Side-chain changes at the interface between a nanobody and NrdH-redoxin

A glutamate at the end of a helix marked the site on NrdH-redoxin, a small redox protein from Actinomycetota. Near it lay an exposed strand edge and a turn of two glycines.

Target sequence: MTNPSDQQIEFYWRPGCPFCMTLERSLNKLNVPYAKRNIWENPADAAFVRSVANGNEVVPTVRIGGTSLVNPSAQQVVTTTNAELPGLLESPTQKSAGFRRRLRR

Starting nanobody: QVQLQESGGGLVQAGGSLKLSCTASGLISSIGAMGWFRQIARKKREFVASINLNLGRINYLDSVKGRFIISRDDAKNTLYLQMNSLKPEDTAVYYCAARLKIIVRSGSDRLFYWGQGTQVTVSS

Backbone model:
């Protein structure tokens, strides 16, 4: 059975993280939908990040389907999303972005 | 590191079929997804098909849906692409690609390990 989180982009971050702010700004500019996961608010989210970042709480970390990206660029997020969740990202030149974002804090 | 070796390309008449194979070696437990891309001369490499190895999710380029079938043999670490109802516009070098489960940015945006490619030529 597919976990609902495997159908969306999950953005792991913490308050005050400059790299997180930079990546978030880039993703928003590209109209990339994502669910935010604050690792300081949820121990399970911090544990997930440690499991993919050699035991460290490296943020930003982005999970897309079965792939985890540690400290990625926005281009890496877009390219991986097109491979893992085809159709989630609409081309701006072809049609308006009609994202169905499942709200997460 | 991961190594990929393709085989099965060749010349075929329009309407015919070919089956491509791609065998993975090296750190295969780190592979999260595999797929096929193709490159027509002087064009960018184009996604064709992929499979997520953990979730089983399969994706196809719209123009090949219903004609191409991706599959795998886990015991042989081999990915296949069955290409049916081939058209001359399917002529390209076909590349096997693998993506790791975990990708740590290391100064570049590279996401894939690639094979050397196999030529598929579809004559009219």
């Amino acid at each position: 059975m597919t976990n609902p989180s495997d159908q969306q982009i999950e953005f792991y971050w913490r308050p005050g993280c400059p790299f997180c702010m930079t990546l978030e700004r880039s993703l928003n500019k590209l109209n990339v939908p994502y669910a935010k996961r604050n690792i300081w608010e949820n121990p399970a989210d911090a544990a997930f990040v440690r499991s993919v970042a050699n035991g460290n709480e490296v943020v930003p970390t982005v999970r897309i389907g079965g792939t985890s990206l540690v400290n990625p660029s926005a281009q890496q997020v877009v390219t991986t999303t097109n491979a893992e969740l085809p159709g989630l990202l609409e081309s701006p030149t072809q049609k308006s972005a009609g994202f169905r974002r499942r709200l997460r804090r | 590191q991961v190594q990929l070796q393709e085989s099965g390309g060749g010349l075929v008449q329009a309407g015919g079929s070919l089956k491509l194979s791609c065998t993975a070696s090296g750190l295969i437990s780190s592979i999260g997804a595999m797929g096929w891309f193709r490159q027509i001369a002087r064009k960018k490499r184009e996604f064709v098909a992929s499979i997520n190895l953990n979730l089983g999710r399969i994706n196809y380029l719209d123009s090949v849906k219903g004609r191409f079938i991706i599959s795998r043999d886990d015991a042989k670490n081999t990915l296949y692409l069955q290409m049916n109802s081939l058209k001359p516009e399917d002529t390209a070098v076909y590349y096997c690609a693998a993506r790791l489960k975990i990708i740590v940015r290391s100064g570049s945006d590279r996401l894939f390990y690639w094979g050397q490619g196999t030529q598929v030529t579809v004559s009219s």

All structures and outcomes described here were predicted by a structural model and remain unverified by experiment. Residues were numbered sequentially along each chain, without an antibody scheme.

Initially, the binder's CDR3 paired its backbone at Lys101, Ile103 and Arg105 with target Ser68 and Val70, while binder Asn52 and Arg99 met the glutamate, Glu84. Each step altered the best design so far, called the template, and was judged against it.

The first step, Arg99→Ile, replaced a CDR3 residue that hydrogen-bonded to target Thr67 and formed a salt bridge with Glu84. The variant was predicted to associate far less readily than the template. No reliable pose emerged, though leaving the glutamate without its countercharge may have been costly.

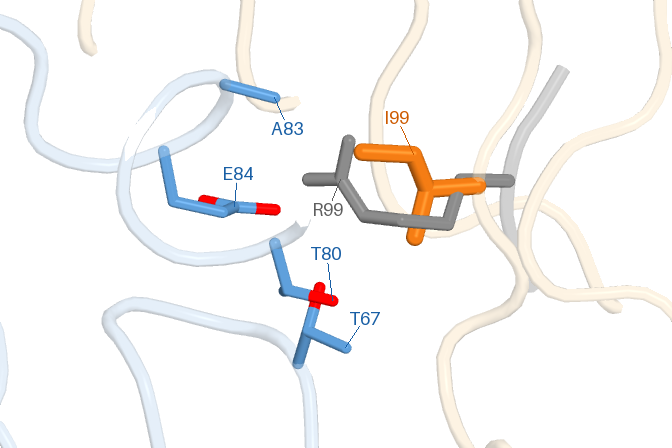
Arg99→Ile, with the old side chain in gray, the new one in orange, and target Thr67, Thr80, Ala83 and Glu84 in blue. The close-ups each come from a single predicted structure, whose polar contacts are dashed; some don't hold up in repeat predictions, and the text doesn't count them.

Ser50→Ile changed a CDR2 residue that only grazed target Ala83. The modelled complex appeared less stable than the template. Its geometry was uncertain, but a branched side chain may have been too bulky so near the helix.

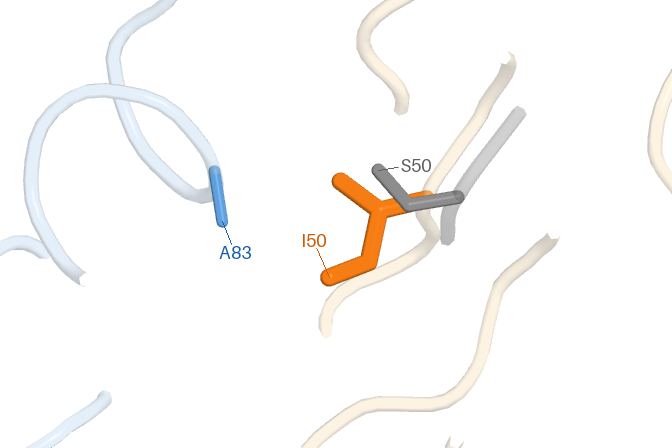
Ser50→Ile beside target Ala83.

Arg57→Tyr, also in CDR2, replaced a residue lying loosely against target Thr2, Asp6, Gln7, Glu84 and Leu85. Predicted binding deteriorated sharply. The binder could not be placed with confidence; this acidic neighbourhood plausibly preferred a flexible cation to a ring.

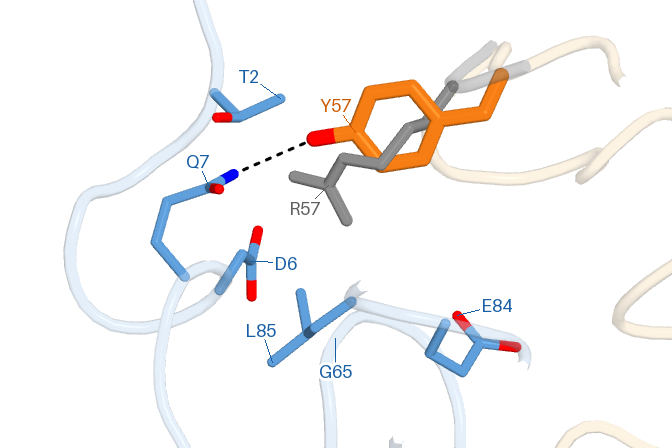
Arg57→Tyr among target Asp6, Gln7, Glu84 and Leu85.

Leu111→Ile altered a CDR3 residue resting on Gln76 and Thr79 of the target helix. Computed affinity rose, and the variant became the template. Isoleucine kept both contacts, and binder Ile103 gained packing against target Thr67, suggesting that the different branching helped seat the loop.

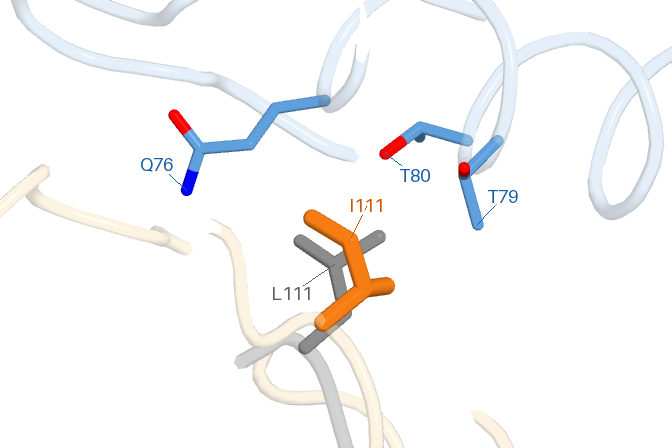
Leu111→Ile with target Gln76, Thr79 and Thr80.

Arg99→Ile + Leu100→Pro removed the arginine that bound target Thr67 and Glu84, along with a leucine that skimmed Thr67. The variant was expected to associate more readily, and both changes were kept. Neither new residue made more than slight contact, but framework Phe37 and Phe47 now met target Ala83, and Phe47 also reached Pro86. Since Ile99 alone had fared badly, proline may have shaped the loop to accommodate it, although Ile111 was now present too.

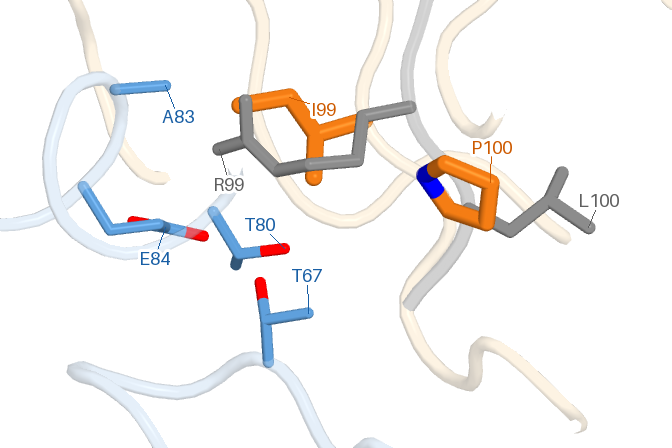
Arg99→Ile + Leu100→Pro near target Thr67, Ala83 and Glu84.

Asn52→Ser shortened a CDR2 side chain that hydrogen-bonded to target Glu84 and the Gly65 backbone. The modelled complex appeared much less stable. Serine held no lasting contact, and binder Leu55 and Arg57 also lost interactions. It was probably too short to hold CDR2 against the glycine turn.

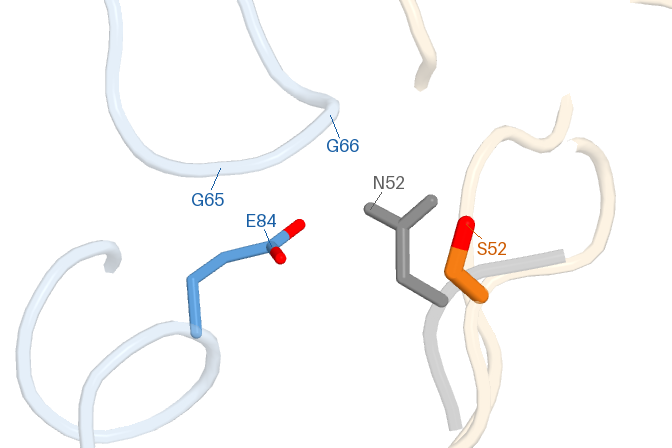
Asn52→Ser facing target Gly65, Gly66 and Glu84.

In Ser50→Trp + Ile99→Asn, the outgoing serine had by now bonded to the backbone of target Ala83, while the isoleucine brushed Thr67, Ala83 and Glu84. Computed binding deteriorated greatly, leaving no dependable pose. Crowding at position 50 would agree with the earlier isoleucine result there, but the two changes were not separated.

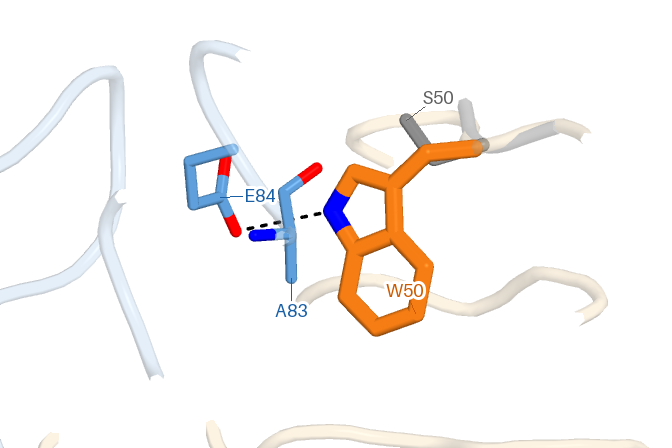
Ser50→Trp with target Ala83 and Glu84.

Ser108→Leu changed a CDR3 residue in marginal contact with target Gln76. Predicted affinity fell. Leucine touched Gln76 just as lightly, so the contacts did not explain the loss.

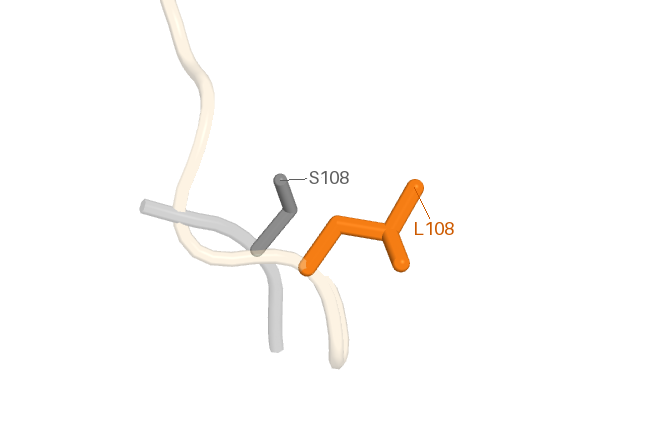
Ser108→Leu, with no target residue near enough to be drawn.

Asn52→Gln + Ser106→Thr lengthened the amide bonded to target Gly65 and Glu84 and replaced a CDR3 serine at the fringe of target Gln76. The variant was predicted to associate less readily. Both new residues made only faint contact, binder Leu55 left target Asp6, and binder Arg57 lost a salt bridge to Glu84. The longer amide probably missed asparagine's bonding geometry, though the threonine could have contributed.

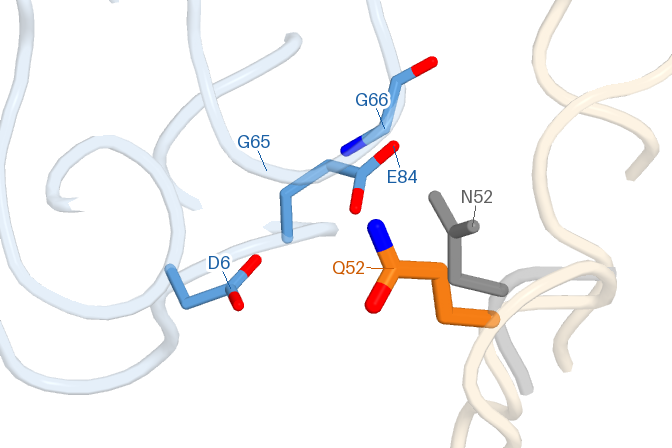
Asn52→Gln near target Asp6, Gly65, Gly66 and Glu84.

Arg57→Pro removed a side chain that, in this template, bonded to the backbones of target Gly65 and Glu84, lay against Leu85 and paired with the Glu84 charge. The computed complex appeared far less stable and had no well-defined arrangement. Proline offers neither charge nor a hydrogen-bond donor, and it may also have distorted CDR2.

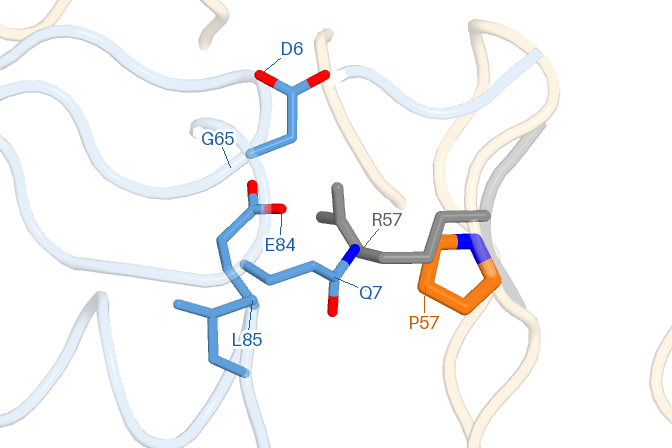
Arg57→Pro with target Asp6, Gly65, Glu84 and Leu85.

Ala33→Thr enlarged a CDR1 residue that scarcely reached target Glu84. Predicted binding improved, and the change entered the template. Threonine packed against Glu84 and hydrogen-bonded to it, while binder Asn52 gave up its own bond there and binder Ile111 left target Thr79. A compact donor beside the carboxylate apparently outweighed those losses.

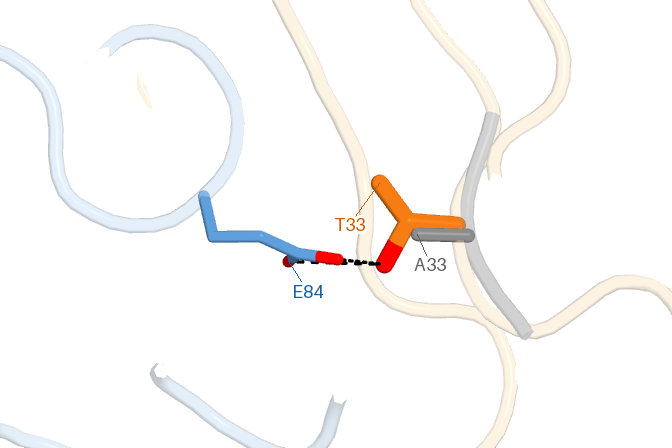
Ala33→Thr beside target Glu84.

Asn59→Arg replaced a CDR2 residue that bonded to the backbone of target Glu84 and rested on Pro86. Computed affinity stayed about level, and the template was retained. Arginine preserved both contacts and reached the target's Asp6 backbone, but binder Ser50, Leu55 and Arg57 lost interactions, so gains and losses may have cancelled.

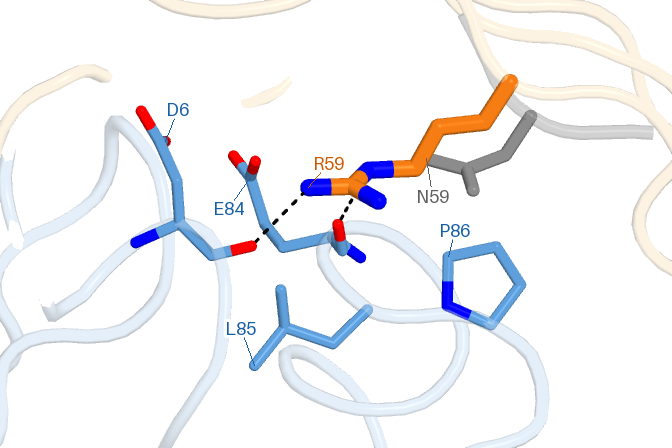
Asn59→Arg with target Asp6, Glu84, Leu85 and Pro86.

Phe112→Gln removed a CDR3 ring lying across target Thr79, Thr80 and Ala83. The variant was expected to associate much less readily. Glutamine merely skirted Thr79 and Ala83, and binder Phe47 also lost its packing on Ala83. A polar amide was presumably a poor cover for this methyl-rich helix face, even with added packing from binder Ile111.

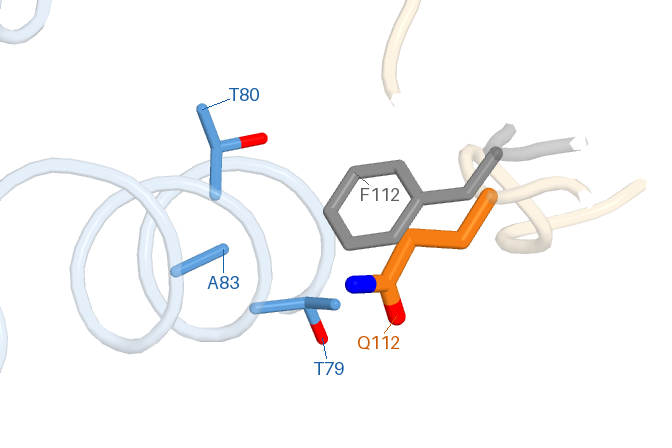
Phe112→Gln over target Thr79, Thr80 and Ala83.

Ile103→Val trimmed a CDR3 residue that leaned on target Thr67 and paired with the Ser68 and Val70 backbone. The modelled complex appeared less stable. The pairing survived, but valine met Leu69 in place of Thr67, and binder Phe112 lost target Thr80. The smaller side chain probably filled the space between strand and helix less well.

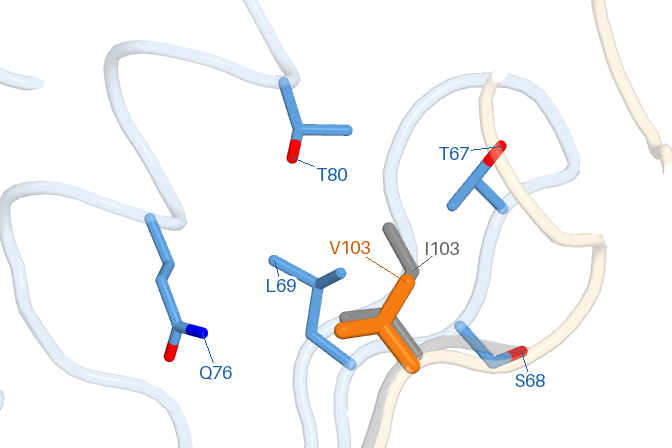
Ile103→Val with target Thr67, Ser68, Leu69 and Thr80.

Arg57→Phe replaced the arginine, now bonded to the backbones of target Asp6, Gly65 and Glu84 and still paired with the Glu84 charge. Predicted binding deteriorated. The ring settled against target Thr2 and Asp6, but this packing seemingly could not repay the lost polar interactions.

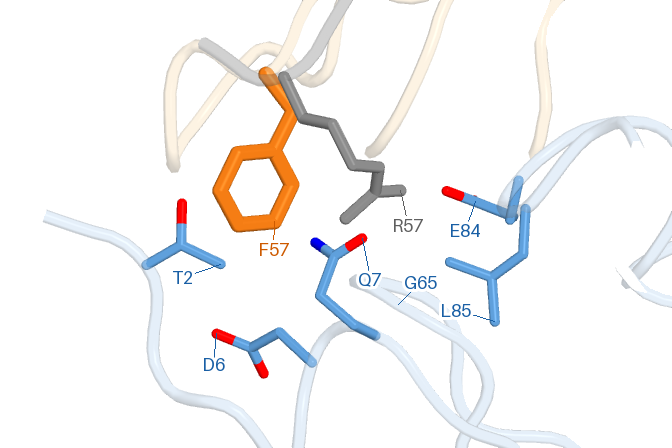
Arg57→Phe among target Thr2, Asp6, Gly65 and Glu84.

Asn52→Arg + Arg57→Lys changed that same arginine together with the asparagine bonded to the backbone of target Gly65. Computed affinity rose, and the pair was carried forward. Arg52 formed a salt bridge with target Asp6 and lay along Gly65 and Gly66, while Lys57 kept only the bond to the Asp6 backbone. CDR3 also gained contacts with target Thr67 and Leu69, although binder Phe47, Ser50 and Leu55 lost some. The new charge pair may have offset what position 57 gave up, but neither change was tested alone.

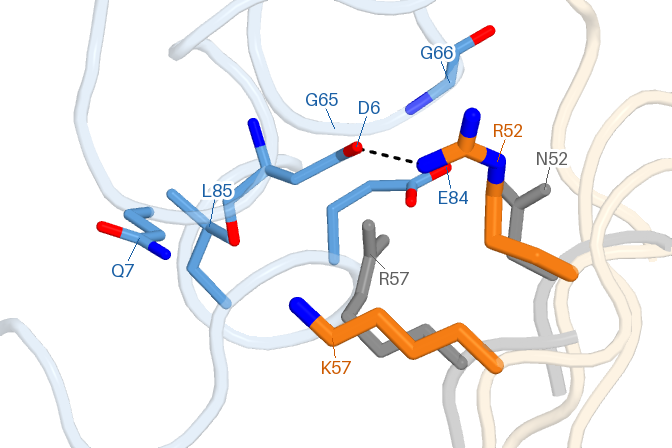
Asn52→Arg + Arg57→Lys with target Asp6, Gly65, Gly66 and Glu84.

Phe112→Met exchanged the ring on target Thr79, Thr80 and Ala83 for a flexible nonpolar chain. The variant was predicted to associate less readily. Like glutamine, methionine made only glancing contact with Thr79 and Ala83, which suggested that the ring's breadth mattered as well as its hydrophobicity.

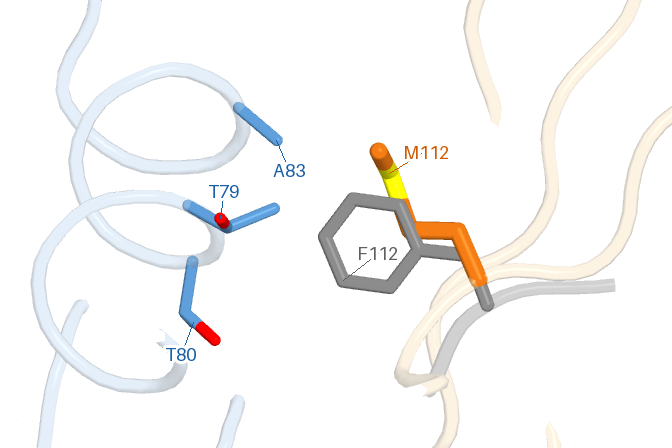
Phe112→Met over target Thr79, Thr80 and Ala83.

Lys101→Ser + Ile103→Met altered two residues paired with the target strand, the lysine at Ser68 and the isoleucine at Ser68 and Val70, with its side chain on Thr67 and Leu69. The modelled complex appeared far less stable. Those backbone bonds persisted, but methionine packed only against Leu69, and binder Pro100 lost its backbone bond to target Thr67. Losing the Thr67 packing echoed the valine result, although the serine may have shared responsibility.

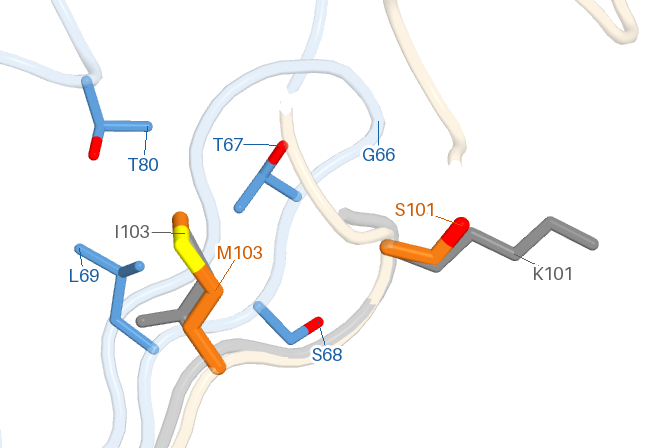
Lys101→Ser + Ile103→Met along target Gly66, Thr67, Ser68 and Leu69.

The best design overall carried Ala33→Thr + Asn52→Arg + Arg57→Lys + Arg99→Ile + Leu100→Pro + Leu111→Ile. It was predicted to bind far better than the starting nanobody, and its interface was modelled with confidence.

Final nanobody: QVQLQESGGGLVQAGGSLKLSCTASGLISSIGTMGWFRQIARKKREFVASIRLNLGKINYLDSVKGRFIISRDDAKNTLYLQMNSLKPEDTAVYYCAAIPKIIVRSGSDRIFYWGQGTQVTVSS

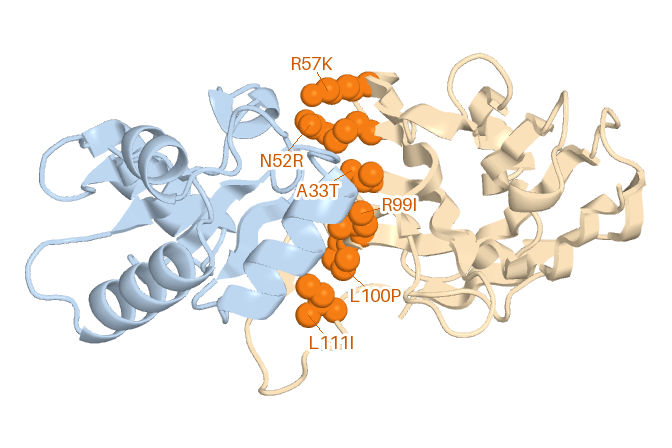
The whole final complex, with the target in pale blue, the binder in pale orange and the side chains that differ from the start as orange spheres.

Taken together, the predictions favoured a binder whose CDR3 backbone at positions 101, 103 and 105 paired with target Ser68 and Val70, supported by nonpolar side chains of the appropriate shape. These were isoleucine at 103 against target Thr67 and Leu69, isoleucine at 111 and a phenyl ring at 112 on the helix, and framework Phe37 and Phe47 over target Ala83 and Pro86. Isoleucine at 99 was favoured only in designs that also had proline at 100.

On the acidic side of the site, the predictions favoured a small hydrogen-bond donor at binder position 33 for target Glu84, and long cationic side chains at 52 and 57 directed toward target Asp6 and the glycine turn. They weighed against bulk at 50, serine and probably glutamine at 52, aromatic residues or proline at 57, leucine at 108, and replacements at 103 or 112 that gave up packing on the strand or helix.